# Designing a minibinder against a halobacterial GIY-YIG domain protein

The target is a GIY-YIG domain-containing protein from Halobacteria.

Target sequence: MLSDKLREIPVDTQGVYCLFDLDGNAAYAGKSSDLRSRLRQHFIRQDSSVASYGRLDIWDISHFHWWEAESYDRAEDFLLDYYSPYLNFKSDLETPNGSSPIGFENPDGVVHLIDEEEREFRSQPYNRTKQKIDHISRMVDKIKLAGHSDNTKRTLYEHQRILRNNIDEFLGVKQPEDQSDLQDYTE

Starting minibinder, 68 residues: MTVEELARYSEEELYQKLYRWVKRIYARLGFDATEEEIKEDAQYFLNLFLSMSPEERLRFFLVDGIQQ

The two are predicted to dock like this:
Amino acid sequence: MLSDKLREIPVDTQGVYCLFDLDGNAAYAGKSSDLRSRLRQHFIRQDSSVASYGRLDIWDISHFHWWEAESYDRAEDFLLDYYSPYLNFKSDLETPNGSSPIGFENPDGVVHLIDEEEREFRSQPYNRTKQKIDHISRMVDKIKLAGHSDNTKRTLYEHQRILRNNIDEFLGVKQPEDQSDLQDYTE
Amino acid sequence: MTVEELARYSEEELYQKLYRWVKRIYARLGFDATEEEIKEDAQYFLNLFLSMSPEERLRFFLVDGIQQ
Repeated sequence: MLSDKLREIPVDTQGVYCLFDLDGNAAYAGKSSDLRSRLRQHFIRQDSSVASYGRLDIWDISHFHWWEAESYDRAEDFLLDYYSPYLNFKSDLETPNGSSPIGFENPDGVVHLIDEEEREFRSQPYNRTKQKIDHISRMVDKIKLAGHSDNTKRTLYEHQRILRNNIDEFLGVKQPEDQSDLQDYTE
Repeated sequence: MTVEELARYSEEELYQKLYRWVKRIYARLGFDATEEEIKEDAQYFLNLFLSMSPEERLRFFLVDGIQQ
């Protein structure tokens, strides 16, 4: 099932990818000289309670986009700037110079990890809320053990923002940012 | 098990344990991986394991069931 979906990516494809969670948020973006192997290793690694606990949860991801790119280091910089994925480190989100080597809205492929019925079930606000609480709990544990940095602060606060949205949907409450046409928040 | 006991495993022994661990994860996740993919991933995780501190290695080994 998951292996067939990863095989939609051609062998030895170099480029970039962006993973999207069940709420449609850009969760993580990366690059590789071999996208298929990189994503396979990502999914295995994120299933480990030690190797990547609290960063990427494979069960949180609905689909991903991929782009073939020869200049994939550069393509990654533009992808990170465009999507600002909440699991990527803040230090990786610098605005690149020049023009993007990829069209963000025109990926070379889109891979759906789950079918529509499963996505609709798992996307229910209760399930999203519970999962995000679990993610935050694991991140707090990791910070207690290893300390924190600007990168870990960003990621934790992004999870808090997403949890607030999940809770508001669960409770049927309008979010405060609905009062802003540009989605800017009061500082 | 102690950090010192874990350090006595050869890289080949660790590779074989990680190979079996990768196969167990593939089975749990429903991945139908080729032998070549499993070997590649086992080597990736061996490299990751060797990049860890002794205490992190012990946690990984015990908590994720790599000992088996």

All structures and binding changes described here are computed predictions, not measurements.

## The binder's aromatic side chains

Swapped into the starting design, W21F/Y26E impairs predicted binding. Both positions lie on the binder's helix 2, where Trp21 rests on the target's Ser48, while Tyr26 hydrogen-bonds to the target's Arg40 and lies against Arg40 and Ile44. Glutamate might pair with an arginine, but it cannot cover a hydrophobic side chain as a ring does. The mutant has no reliable modelled position, and either change could be responsible.

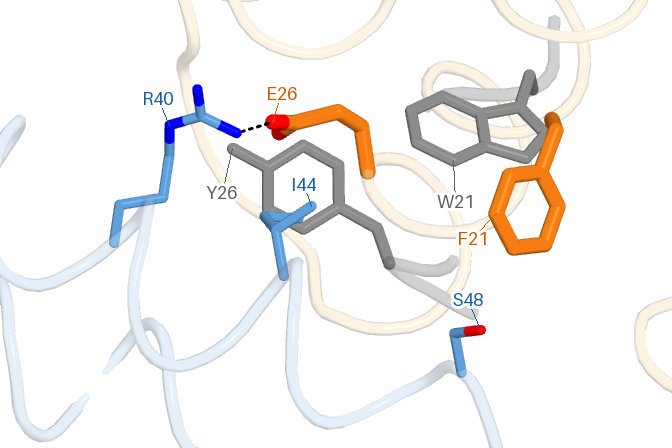
Y26E and W21F near the target's Arg40, Ile44 and Ser48, with old side chains in gray, new ones in orange and target residues in blue. Only one of the repeated predictions is pictured each time, with dashes for its possible hydrogen bonds; a bond that most other predictions lack is treated as absent in the text.

For F31Q/D64Q, the prediction is a large setback. The binder's Phe31, in the loop after helix 2, nestles against the target's Leu2, Ser3 and Phe43. Asp64, on helix 4, hydrogen-bonds to the target's Ser48 and the backbone of Ser49. Glutamine makes the first site polar and removes the charge from the second. Either might hurt, and the resulting complex is too uncertain to show new contacts.

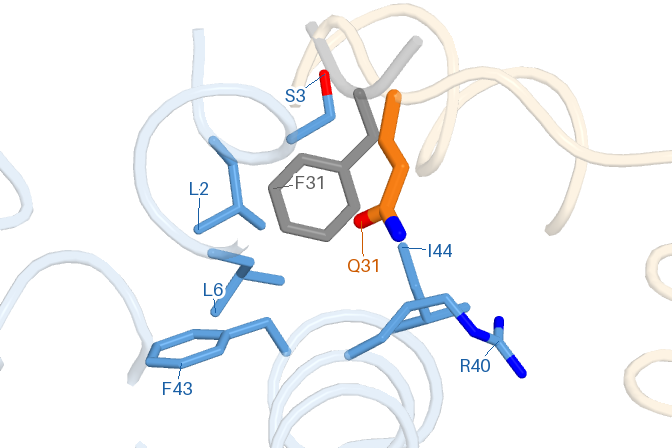
F31Q beside the target's Leu2, Ser3, Leu6, Arg40, Phe43 and Ile44.

The model estimates that Y44E/F60H sharply diminishes binding. Tyr44, on the binder's helix 3, leans on the target's Gln41 and hydrogen-bonds to Arg45, while Phe60, on helix 4, covers the target's Val50. Both replacements are smaller and more polar, so lost packing is plausible, though the model cannot place this mutant with confidence.

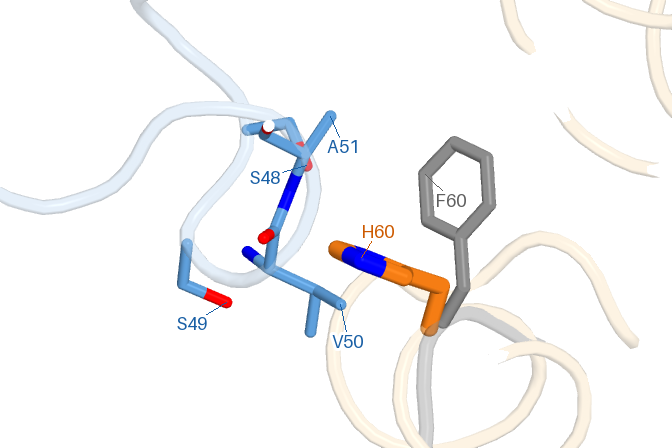
F60H laid onto the earlier design's pose, near the target's Ser48, Ser49, Val50 and Ala51.

The predicted outcome of F31W/E37V is a loss. Tryptophan keeps the binder's position 31 aromatic but needs more room beside the target's Leu2 and Phe43. Valine cannot make the salt bridge that Glu37, on binder helix 3, forms with the target's Arg40. Without a dependable structure, crowding and lost charge pairing both remain possible explanations.

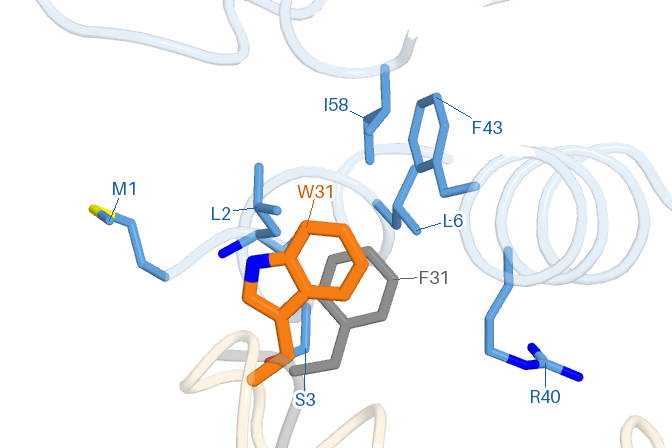
F31W laid onto the earlier design's pose, among target residues including Leu2, Leu6, Arg40 and Phe43.

Introducing F31N/Y44D severely impairs modelled binding. The binder gives up two rings, one against the target's Leu2 and Phe43 and the other against Gln41, for short polar side chains. Asparagine seems a poor partner for a greasy patch, but no trustworthy arrangement emerges, and this mutant alone cannot divide the blame.

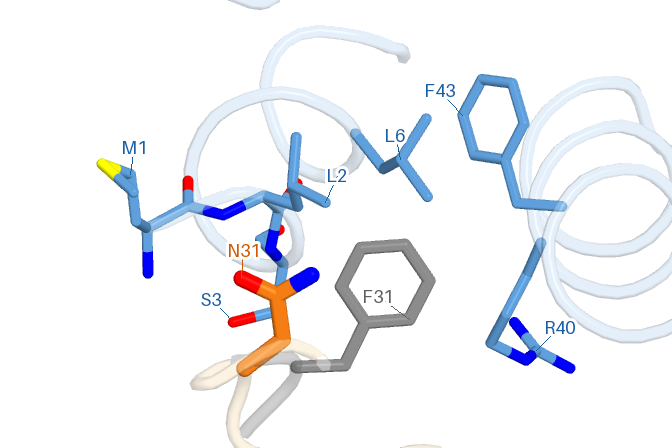
F31N laid onto the earlier design's pose, near the target's Leu2, Ser3, Leu6, Arg40 and Phe43.

A33L/Y44A comes out as a predicted setback. The binder's loop residue Ala33 only grazes the target's Arg7, and leucine adds bulk there. Alanine at 44 removes the ring and hydroxyl that meet the target's Gln41 and Arg45. The docking is again uncertain, leaving the cause open.

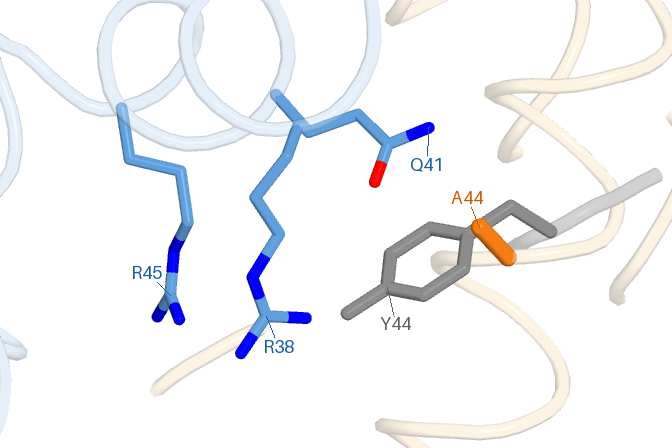
Y44A facing the target's Arg38, Gln41 and Arg45.

By the model's estimate, F60W does not change binding. The larger ring keeps the contact with the target's Val50 and also reaches Ala51. Elsewhere, the binder's Asp64 loses its hydrogen bond to the Ser49 backbone, and its Asp32 comes close to the target's like-charged Asp4. These small gains and losses may cancel. The starting sequence remains the best design so far.

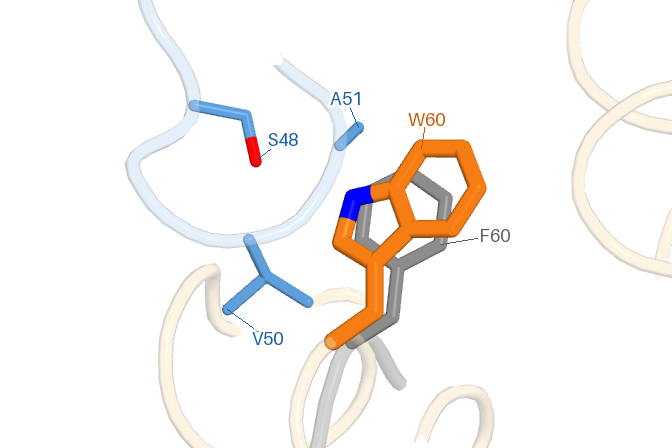
F60W beside the target's Ser48, Val50 and Ala51.

## Helix 2, the loop and helix 3

The predicted outcome of L29I is a large improvement. Near the end of binder helix 2, Leu29 presses on the target's Ile58 and Trp59, whereas Ile29 only brushes Leu2, Phe43, Gln46 and Ile58. The binder's Asp41 also stops packing against the target's Ile44, so the contacts do not explain the gain. Isoleucine branches closer to the backbone than leucine, and that shape may let the rest of the binder sit more comfortably. L29I is carried forward.

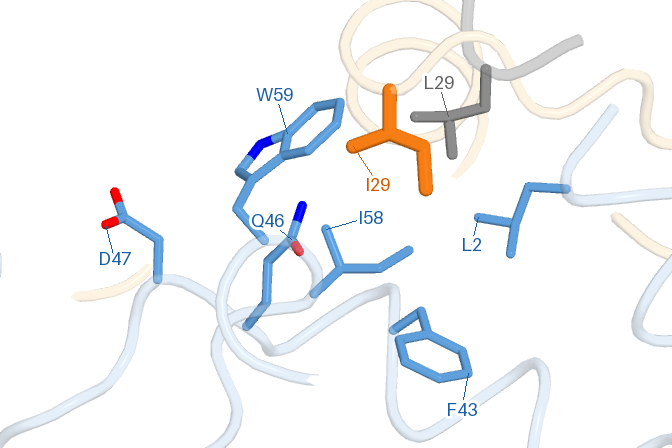
L29I among the target's Leu2, Phe43, Gln46, Asp47, Ile58 and Trp59.

Swapped into the best design so far, Y44D does not alter predicted binding. In this background, the binder's Tyr44 hydrogen-bonds to the target's Arg38 and lies against Gln41. Aspartate trades both for a hydrogen bond to Gln41, while the binder's Glu40 loses its bond to the target's Ser37. The ring appears dispensable here, which casts suspicion on the partner changes in the earlier position 44 mutants, although those lacked Ile29. Tyr44 stays.

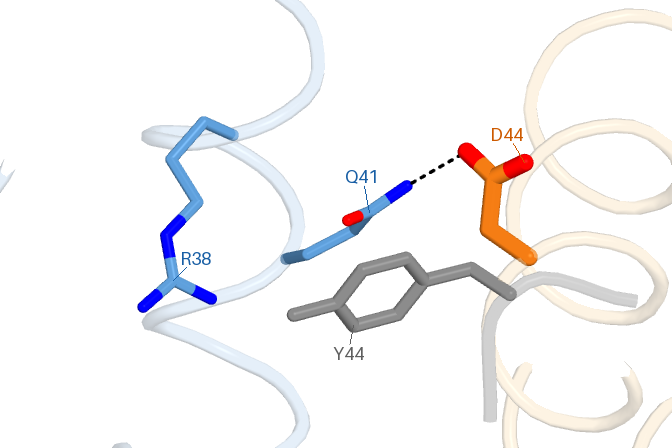
Y44D next to the target's Arg38 and Gln41.

For F31I/F60W, the model predicts a major setback. The binder's Phe31 now spans the target's Leu2, Ser3, Leu6 and Arg40, and isoleucine holds on to Leu2 alone. At binder position 60, the ring moves from the target's Arg45 to Val50. Since F60W was neutral in the starting design, F31I is the likelier culprit, suggesting that this site needs the breadth of a flat ring as well as hydrophobicity.

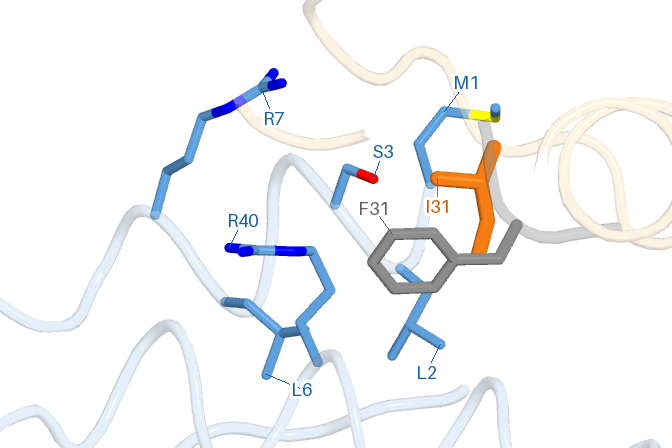
F31I near the target's Leu2, Ser3, Leu6, Arg7 and Arg40.

The model estimates that V22I/E40I boosts binding. On binder helix 2, Ile22 meets the target's Ile44 just as valine does, with one more carbon to offer. On helix 3, Glu40 hydrogen-bonds to the target's Ser37 and forms a salt bridge with Arg40, but sits near the negatively charged Asp34. Ile40 gives up all three interactions and only skims Ser37, Arg40 and Gln41, while the binder's Glu37 gains a backbone hydrogen bond with Arg40. Relieved repulsion or snugger packing could account for the gain, and neither change is tested alone. Both join the best design so far.

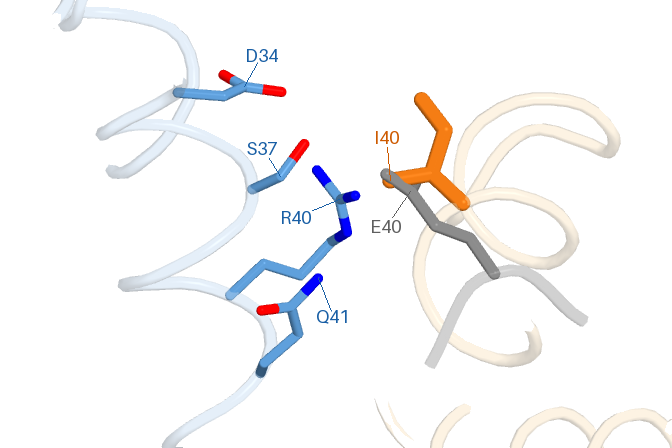
E40I beside the target's Asp34, Ser37, Arg40 and Gln41.

## Helices 2 and 4

F60W/V63A leaves predicted engagement of the target essentially unchanged. On binder helix 4, tryptophan lies against the target's Arg45 as phenylalanine does. Val63 has only a glancing contact with the target's Val50, and alanine has no lasting one. The binder's Asp64 also loses a salt bridge to the target's Arg55, so this edge of the interface seems forgiving. Neither change is kept.

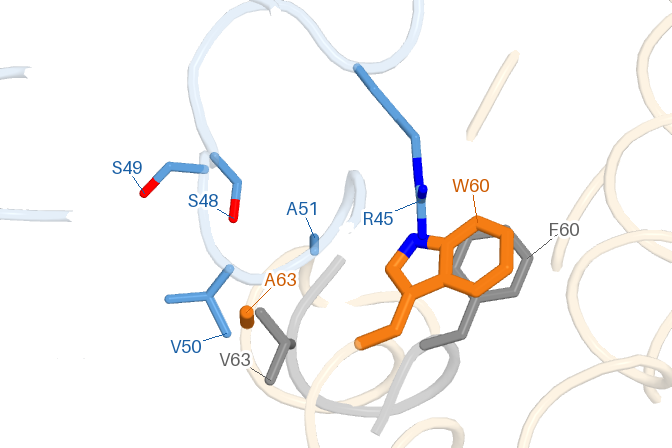
F60W and V63A near the target's Arg45, Ser48, Ser49, Val50 and Ala51.

Made in the best design so far, W21G/I29A greatly impairs predicted binding. The binder's Trp21 rests on the target's Ile44 in this design, and Ile29 lightly touches Phe43, Gln46 and Trp59. Neither small replacement keeps a steady contact. The binder also loses Glu37's backbone hydrogen bond with Arg40 and Asp64's salt bridge to Arg55. Stripping two hydrophobic side chains probably loosens the fit, and glycine may destabilize helix 2 as well, but the effects cannot be separated.

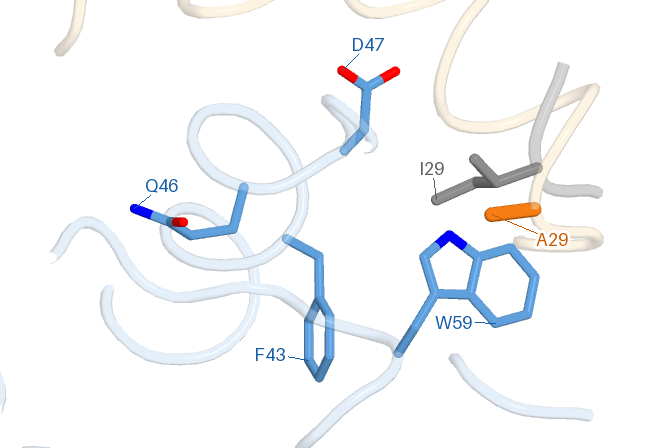
I29A facing the target's Phe43, Gln46, Asp47 and Trp59.

I25V/F60W is predicted to be neutral. Valine at binder position 25 is one carbon shorter than isoleucine yet still reaches the target's Ile44, and Trp60 still lies on the target's Arg45. Both changes preserve the kind of side chain and its partner, which may be why so little happens. The design stays as it is.

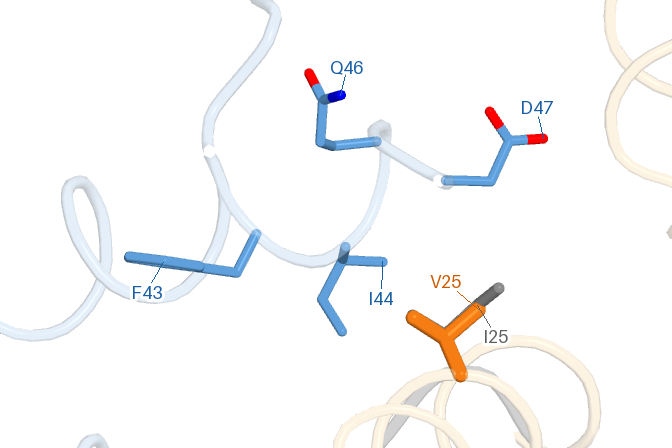
I25V beside the target's Phe43, Ile44, Gln46 and Asp47.

Given F60W alone in the best design so far, the model again estimates no real change in binding. Either aromatic ring can rest along the target's Arg45, and the larger one finds no additional partner. The binder keeps Phe60.

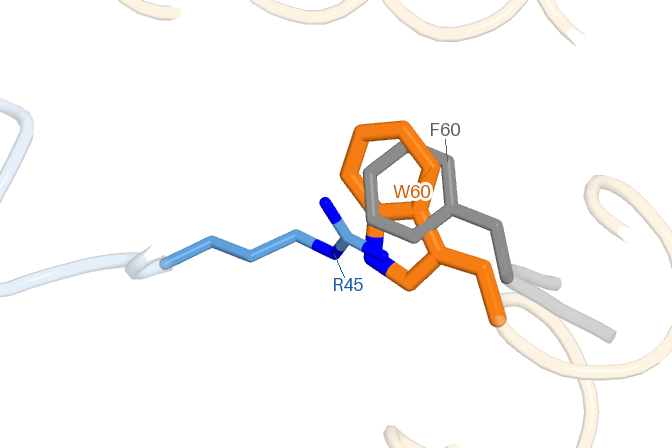
F60W against the target's Arg45.

## The loop at the target's N-terminal helix

The modelled outcome of F31H is a large loss. Histidine keeps the binder's contacts with the target's Ser3 and Arg40 but lets go of Leu2 and Leu6, the hydrophobic half of the site. The effects spread: the binder's Tyr44 and Phe60 no longer pack on Arg38 and Arg45, and Glu37 loses its backbone hydrogen bond with Arg40. New contacts from Ile25 to the target's Asp47 and from Asp64 to Ser48 do not compensate. This single change suggests that a smaller, polar ring cannot anchor the loop.

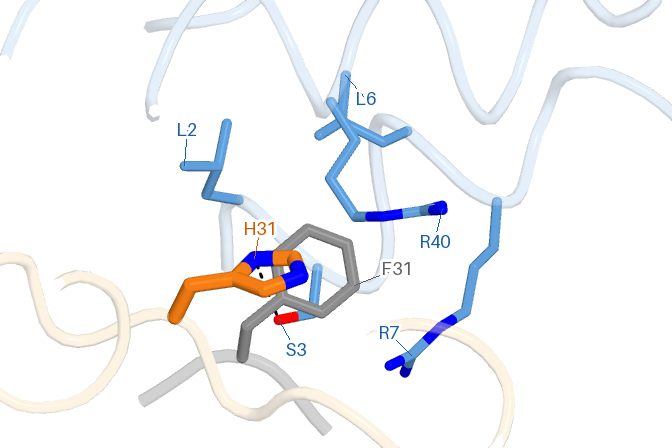
F31H among the target's Leu2, Ser3, Leu6, Arg7 and Arg40.

Swapped into the best design so far, F31Y/D41L strongly impairs predicted binding. Tyrosine adds a hydroxyl to the ring that sits against the target's Leu2 and Leu6. Leucine removes the carboxylate with which Asp41, on binder helix 3, forms a salt bridge to the target's Arg40 and a hydrogen bond to Gln41. Either mismatch could be costly, and the model finds no convincing placement to distinguish them.

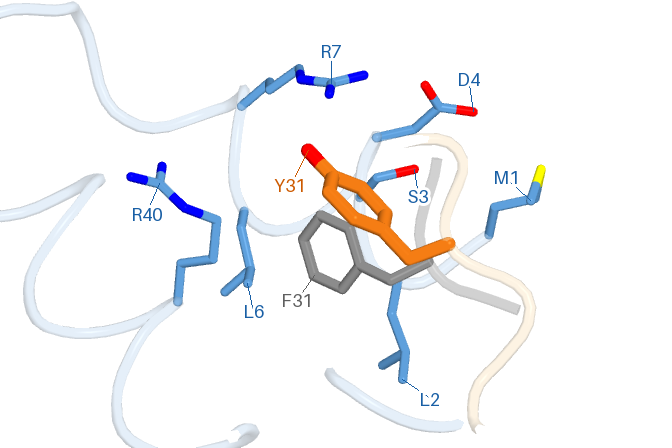
F31Y laid onto the earlier design's pose, near target residues including Leu2, Ser3, Leu6 and Arg40.

## The whole interface

The best design overall carries V22I/L29I/E40I. It is predicted to bind far better than the starting design, and its interface is modelled with confidence.

Final sequence: MTVEELARYSEEELYQKLYRWIKRIYARIGFDATEEEIKIDAQYFLNLFLSMSPEERLRFFLVDGIQQ

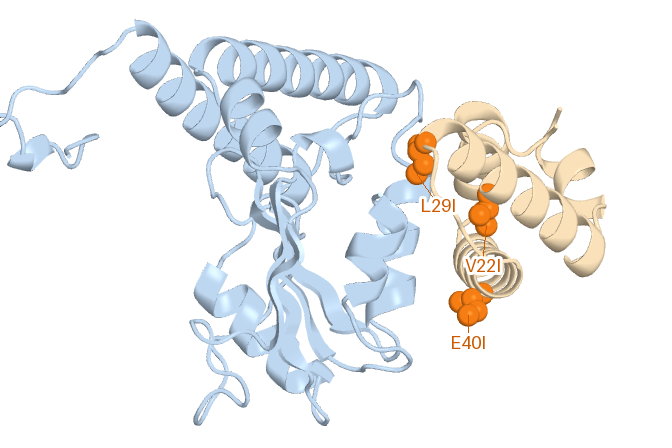
The final complex, with the target in pale blue, the binder in pale orange and the side chains that differ from the start as orange spheres.

The predictions favor phenylalanine at binder position 31, spanning the target's Leu2, Ser3, Leu6 and Arg40. Every mutant that replaces it fares worse, whether with a polar, branched or larger side chain, although only histidine is tested alone.

They also favor a hydrophobic face on helix 2, with Trp21, Ile22, Ile25 and Tyr26 gathered around the target's Ile44. Valine is tolerated at 25, but shrinking 21 and 29 together is best avoided. At 29, isoleucine in place of leucine gives the clearest predicted gain, despite its light contacts.

Around the target's Arg40 and Gln41, the favored design keeps Tyr26 as a hydrogen-bond partner and Glu37 and Asp41 as acids. Mutants that replace these lose predicted binding, though always alongside another change. The acid at binder position 40, near the target's Asp34, is expendable, and isoleucine there is favored in combination with Ile22.

The edges allow more freedom. Position 44 accepts aspartate in the Ile29 background, 60 takes phenylalanine or tryptophan, and 63 tolerates alanine alongside Trp60, all without predicted benefit. Above all, the predictions favor preserving the loop's phenylalanine, the hydrophobic cluster on Ile44 and the acidic partners of Arg40.